A nanobody against glutathione S-transferase TCHQD

The target is glutathione S-transferase TCHQD from Arabidopsis thaliana.

Target sequence: MQLYHHPYSIDSQRVRLALEEKGIDYTSYHVNPITGKHMDPSFFRMNPNAKLPVFRNGSHIILDTIEIIEYLERIAEVSSGIEDATFNREVVEWMRKIREWESKLFTLAHIPDNRRLYVSKFLRMVVIARMAESPDLASAYHRKLREAYDTEDKLKDPGALRRSKDHLLRLLDEVETKLEGTTYLAGNEFSMADVMLIPVLARLSLLDLEEEYISSRKNLAEYWALVRRRPSYKKVIGRYFNGWRKYATLVKTWMFVRVRSLLRKY

Starting nanobody, numbered sequentially along its chain: QVQLQESGGGLVQPGGSLRLSCAASGFTFSTYAMNWVRQAPGEGREWVSSINSQGGRTYYADSVKGRFTIARDNVKNTLYLLMDSLKSDDTAVYYCARDFRYTNWMKPEFDSWGQGTQVTVSS

The predicted pose of the binder on its target:
Amino acid sequence: MQLYHHPYSIDSQRVRLALEEKGIDYTSYHVNPITGKHMDPSFFRMNPNAKLPVFRNGSHIILDTIEIIEYLERIAEVSSGIEDATFNREVVEWMRKIREWESKLFTLAHIPDNRRLYVSKFLRMVVIARMAESPDLASAYHRKLREAYDTEDKLKDPGALRRSKDHLLRLLDEVETKLEGTTYLAGNEFSMADVMLIPVLARLSLLDLEEEYISSRKNLAEYWALVRRRPSYKKVIGRYFNGWRKYATLVKTWMFVRVRSLLRKY
Amino acid sequence: QVQLQESGGGLVQPGGSLRLSCAASGFTFSTYAMNWVRQAPGEGREWVSSINSQGGRTYYADSVKGRFTIARDNVKNTLYLLMDSLKSDDTAVYYCARDFRYTNWMKPEFDSWGQGTQVTVSS
């Protein structure tokens, strides 16, 4: 089983947490989306949406995060011979609800404009180069270019940003209320609902927003402290959020983008 | 309120074709696995076909494999069943059914049904 992902991608973290919690062995391939490597023609043919993660098991290529998680539930059930009672309707409804929050727009709104625009320009130039190199994929690359402009337009719309924030606040309030009666989101046992939520909380931590969104909610704060002690969290997220690895990743990424831009080699 | 409304049924001769449609509303269609189930006169309900939330994977009962094609349009919120090489044994009421999950990797658990559309194959 192979996973193409990046350690700081929310959906990549969701799939990796699911894999670790189920004890499923996999081969990890890092693909940094800021460098544009997910737009390389060979990878793009496998993944025309150019989104992470990409899960592969033999001839099965699965691109949707929740479809991947349901596939992993199937594999775990077949391997153990035991149906996982914690994967039920409530869990799927939480997964659906948590996924609806648009994390990309929220994240980009917390990055300085000059850095965001520089990376955005670099990635647009990469897409244009790939369109010229691979005419058979030009339609799909053009769609990715349009998506980039649409995102930039949404960042100029204060209503879109407010709606994203308001959506997150409602989600966390609902989570806070649920955690009043249970240890984990969908009950007293850890489930795939928690796997979907934890990377959202980790993103808030990465953006230095814990006090505003997490610490202000008693039950959520206790939950956040609890889930960070799990071995899966430490391996998938905690290890990459320590200052040294985070700093090294930022430096390497920025150097790659800057060198490629200076060389005009996209 | 979840609503599933089938259409496209009718009378057809053996060897003929029909295209069934199921219009979905009241829920986020693209986040649910969808199914066709049929009920012949005097018999129980028989699962026919499934399609995952993104349309990339399909499953068919052995009795219809190679003759029926399931498809979905997540923009129009519509499920389809293209039925070719119809036989008299295909005469049934055909129902659109929603699974609470995204995929067809596990046995279906239907939580919502349409009213059904009659398909009659008669010489």

All structures and outcomes described here come from prediction rather than measurement.

The first design combines T31Q and F100Y. In the parent sequence, T31 hydrogen-bonds to target R96, and F100 rests against target N88, R89 and V92. Predicted affinity is lower, and neither substitution is kept. Y100 retains the old contacts and Q31 adds a hydrogen bond to target E100, but binder Q54 and R57 lose bonds to target E67 and H60, which may outweigh the addition.

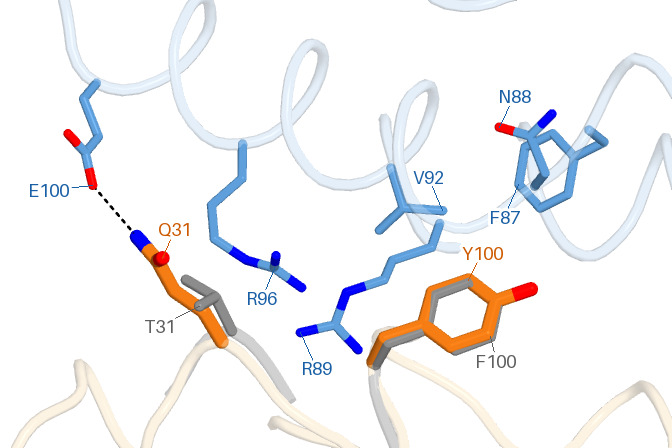
F100Y and T31Q near target N88, R89, V92, R96 and E100, with old side chains gray, new ones orange and target residues blue. The close-ups each come from a single predicted structure, whose polar contacts are dashed; some don't hold up in repeat predictions, and the text doesn't count them.

R98W replaces a CDR3 arginine that lies close to the like charge of target R89. The calculation strongly disfavors it and yields no reliable binding geometry. Removing a repulsion is evidently not enough: the arginine may support the loop, or the indole may not fit.

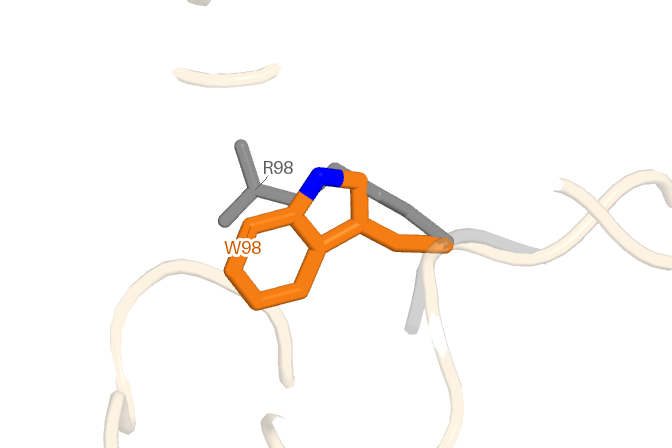
R98W, with the parent laid onto the new pose.

N52R and F100M alter a CDR2 asparagine bonded to target E67 and the ring beside target V92. The predicted loss is large, and the starting sequence remains the parent. The complex is too uncertain to show new contacts, though arginine may be too long for this site despite its complementary charge.

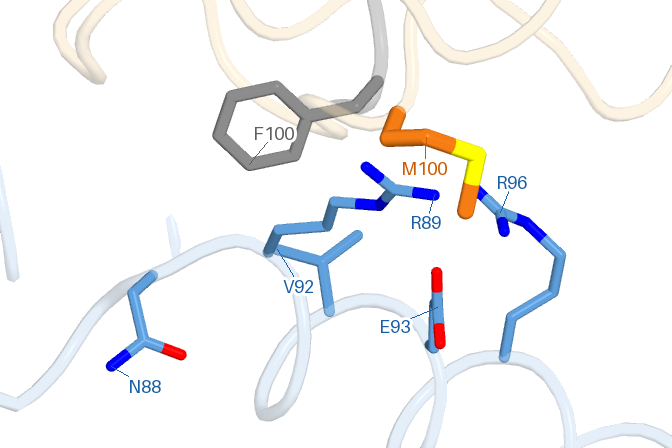
F100M with target N88, R89, V92, E93 and R96.

The next design pairs Q54S with F100W. Binder Q54 lies against target D64 and E67, and F100 against target N88, R89 and V92. The pair is predicted to bind better and enters the parent sequence. S54 adds a side-chain hydrogen bond to E67, while W100 presents a larger ring to the same three residues. Either could account for the gain.

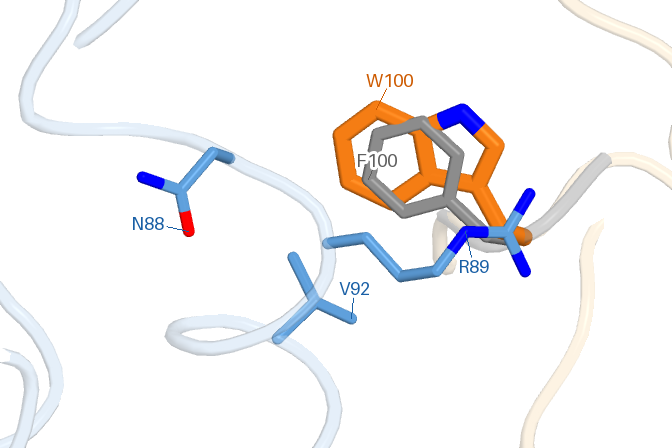
F100W with target N88, R89 and V92.

S53D changes a serine that hydrogen-bonds to target E67, and W100F restores the smaller ring beside target V92. Predicted affinity is far lower, with no dependable model of the complex. Since phenylalanine is accommodated in the starting design, the likelier cause is a carboxylate placed next to E67.

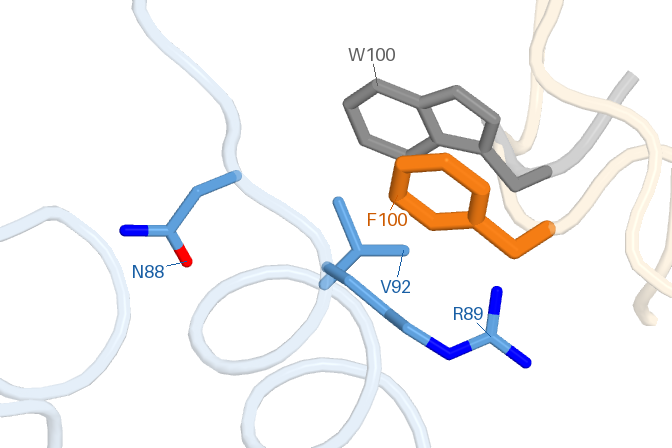
W100F with target N88, R89 and V92.

T31S and T103S each remove a methyl group. T31 contacts target R96, while T103 touches target E67 and hydrogen-bonds to target E70. The calculation favors this design, and both serines are carried forward. S103 preserves the threonine's contacts, and S31 loses its side-chain bond to R96. Binder W105 and M106 also exchange some contacts, but none of this clearly explains the gain.

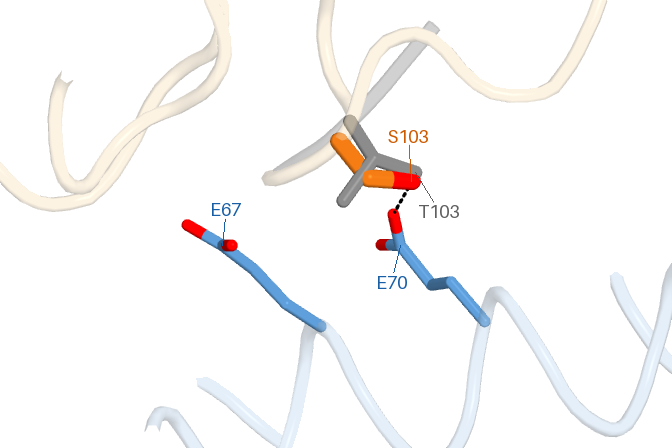
T103S with target E67 and E70.

N52K, W100D and M106Y come together. In the parent, N52 bonds to target E67, W100 covers the target patch around V92, and M106 leans on target E73 and R74. The design is predicted to bind far worse and is dropped. Its placement is uncertain, but exchanging a broad ring for a small charged group plausibly contributes.

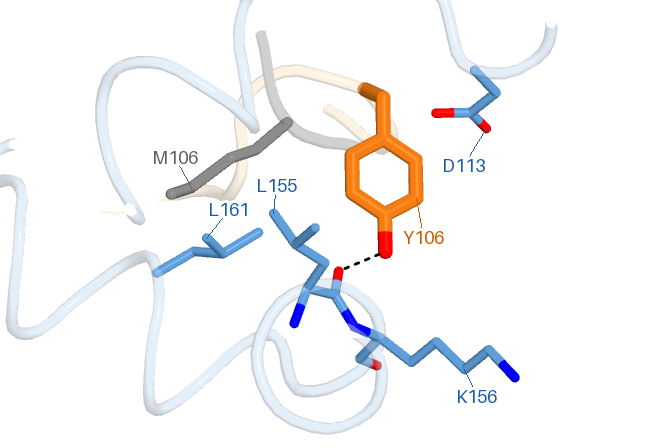
M106Y with target D113, L155, K156 and L161, the parent laid onto the new pose.

Another design carries S53K, W100A and W105D. S53 bonds to target E67, W100 meets target N88, R89 and V92, and W105 lies against target H60, I62 and Y71. A large predicted loss follows, leaving the parent unchanged. No trustworthy arrangement emerges, perhaps because two large aromatic surfaces disappear at once.

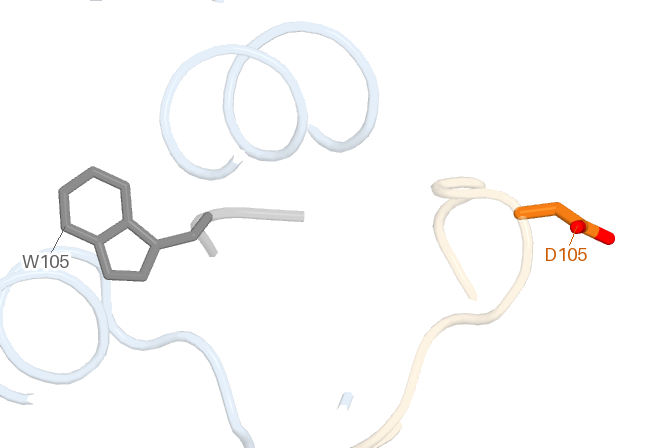
W105D, with the parent superimposed on the new pose.

W100Y, Y102W and M106W all fall in CDR3. W100 and Y102 share target V92, Y102 also touches target I66 and R96, and M106 contacts target E73 and R74. This combination is strongly disfavored by the calculation and is not kept. Y100 holds the same contacts, and W106 adds target E70, E77 and F87. W102 leaves V92 and reaches target D64, E67 and R99, while CDR1 loses some of its hold on R96. That rearrangement may be the cost, although no substitution is isolated.

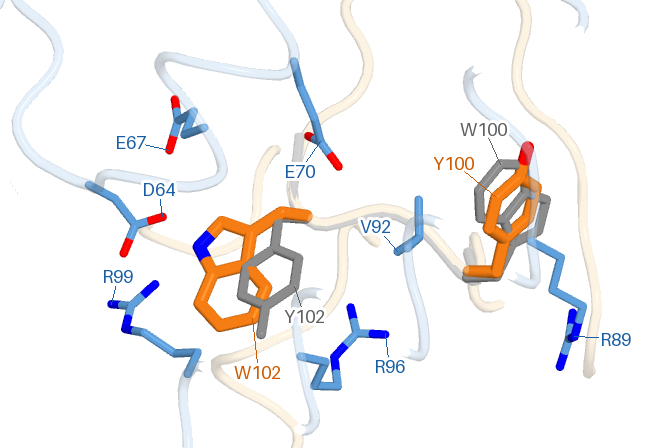
Y102W and W100Y with target D64, E67, E70, R89, V92, R96 and R99.

N52S, R57H, W105Y and M106W span two loops. N52 and R57 hydrogen-bond to target E67 and H60, respectively; W105 touches target H60, I62 and Y71, and M106 target E73 and R74. Predicted affinity is higher, so all four join the parent sequence. S52 keeps the E67 bond, and H57 rests on H60 while bonding to the backbone of target I61. Y105 hydrogen-bonds to H60 and, through its backbone, to R74. W106 extends to target E70 and F87 and bonds to target E77. Rings that offer both packing and hydrogen bonds seem to suit this mixed surface, but the credit belongs to the set.

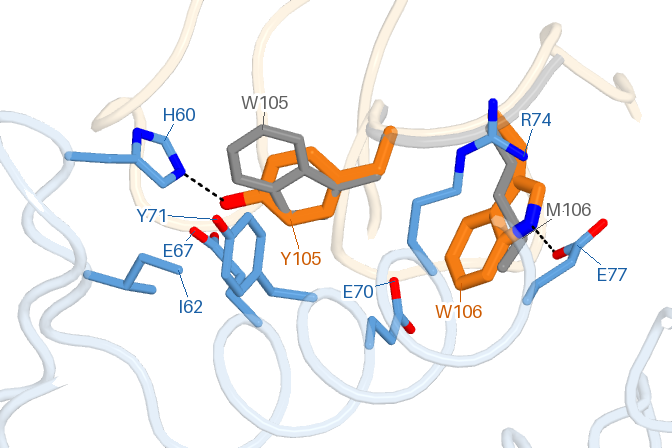
W105Y and M106W with target H60, I62, E67, E70, Y71, R74 and E77.

Y32Q and D111E change the partners of two target arginines: Y32 lies along R96 and hydrogen-bonds to it, and D111 forms a salt bridge with R89. The result is a large predicted loss, without a well-defined complex. Glutamine may be a poor stand-in for the flat ring, or the longer glutamate may misplace the charge.

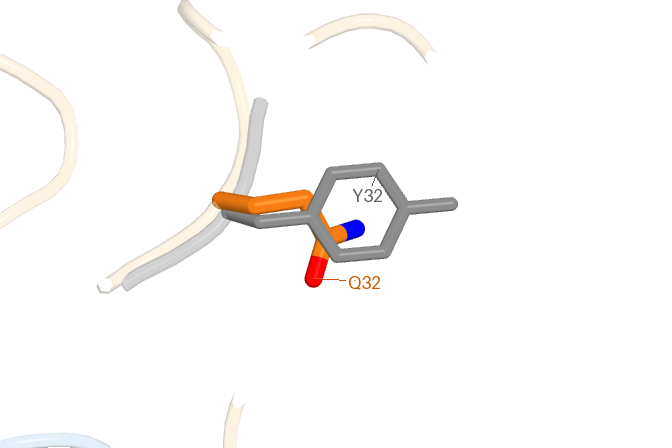
Y32Q, with the parent overlaid on the new pose.

S31I and R101D replace residues that touch target R96 and E70, respectively. This design is predicted to bind far worse, and the parent stands. Its contacts cannot be assigned reliably, but reversing a positive charge beside E70 would be expected to introduce repulsion.

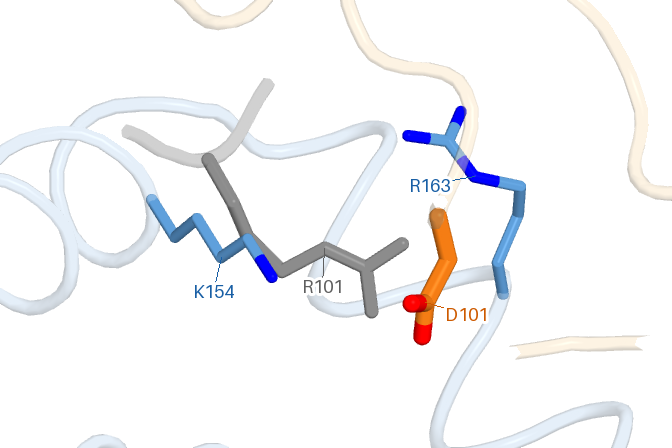
R101D with target K154 and R163, the parent laid onto the new pose.

S31W, S52N, W100L and W106R involve all three loops. S31 contacts target R96, S52 target E67, W100 the target patch around V92, and W106 target E70, E73, R74, E77 and F87. Predicted affinity is much lower, and the design is set aside. R106 forms salt bridges with E73 and E77, and W31 reaches target K97 and E100. However, L100 leaves its patch for F87, and binder N52 and S53 no longer hold E67. The new contacts apparently cannot replace those lost.

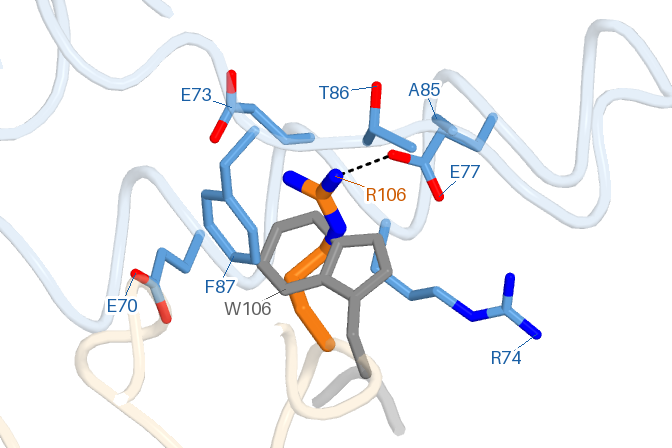
W106R with target E70, E73, R74, E77 and F87.

S52N, H57R and Y105W restore earlier residues alongside S53D. In the parent, S52 and S53 bond to target E67, H57 meets target H60 and I61, and Y105 target H60, Y71 and R74. The calculation strongly disfavors the design. N52, R57 and W105 all engage E67, but D53 sits near the negative charges of target D64 and E67, and binder S54 loses its E67 bonds. Repulsion is the likely reason, consistent with the other design containing S53D.

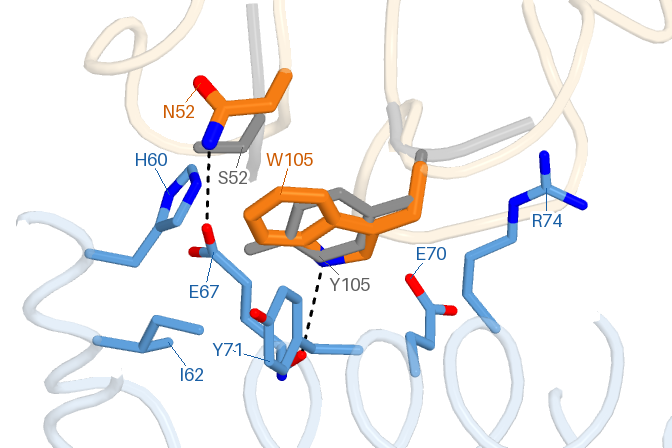
Y105W and S52N with target H60, I62, E67, E70, Y71 and R74.

The highest-ranked design of the series carries T31S, N52S, Q54S, R57H, F100W, T103S, W105Y and M106W. It is predicted to bind far better than the starting nanobody, and its interface is modelled with confidence.

Final sequence: QVQLQESGGGLVQPGGSLRLSCAASGFTFSSYAMNWVRQAPGEGREWVSSISSSGGHTYYADSVKGRFTIARDNVKNTLYLLMDSLKSDDTAVYYCARDWRYSNYWKPEFDSWGQGTQVTVSS

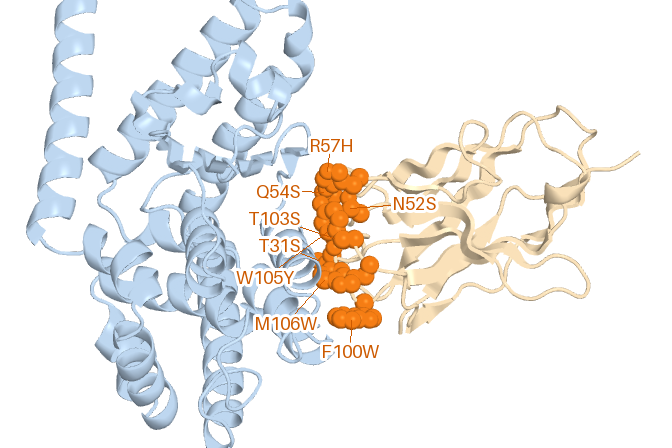
The whole final complex, with the target pale blue, the binder pale orange and side chains that differ from the start as orange spheres.

Against this largely helical site, the predictions favor small, neutral hydrogen-bonding residues at the central glutamates: binder serines 52, 53 and 54 around target E67, and S103 at target E70, with binder R101 alongside. Rings carry most of the remaining interface. Binder Y32 meets target R96, W100 covers target N88, R89 and V92, and Y102 spans target I66, V92 and R96. Binder H57 and Y105 share target H60, while W106 lies across target E70, E73, R74 and F87. Binder D111 supplies a salt bridge to target R89, and binder R98 is better retained than replaced by tryptophan.

The predictions disfavor designs with a charge at binder position 53, a long basic residue at 52, an acid at 101 or 105, tryptophan at 102, or no ring at 32 or 100. Apart from R98W, these substitutions are assessed only in combination, so the preferences at individual positions remain inferences.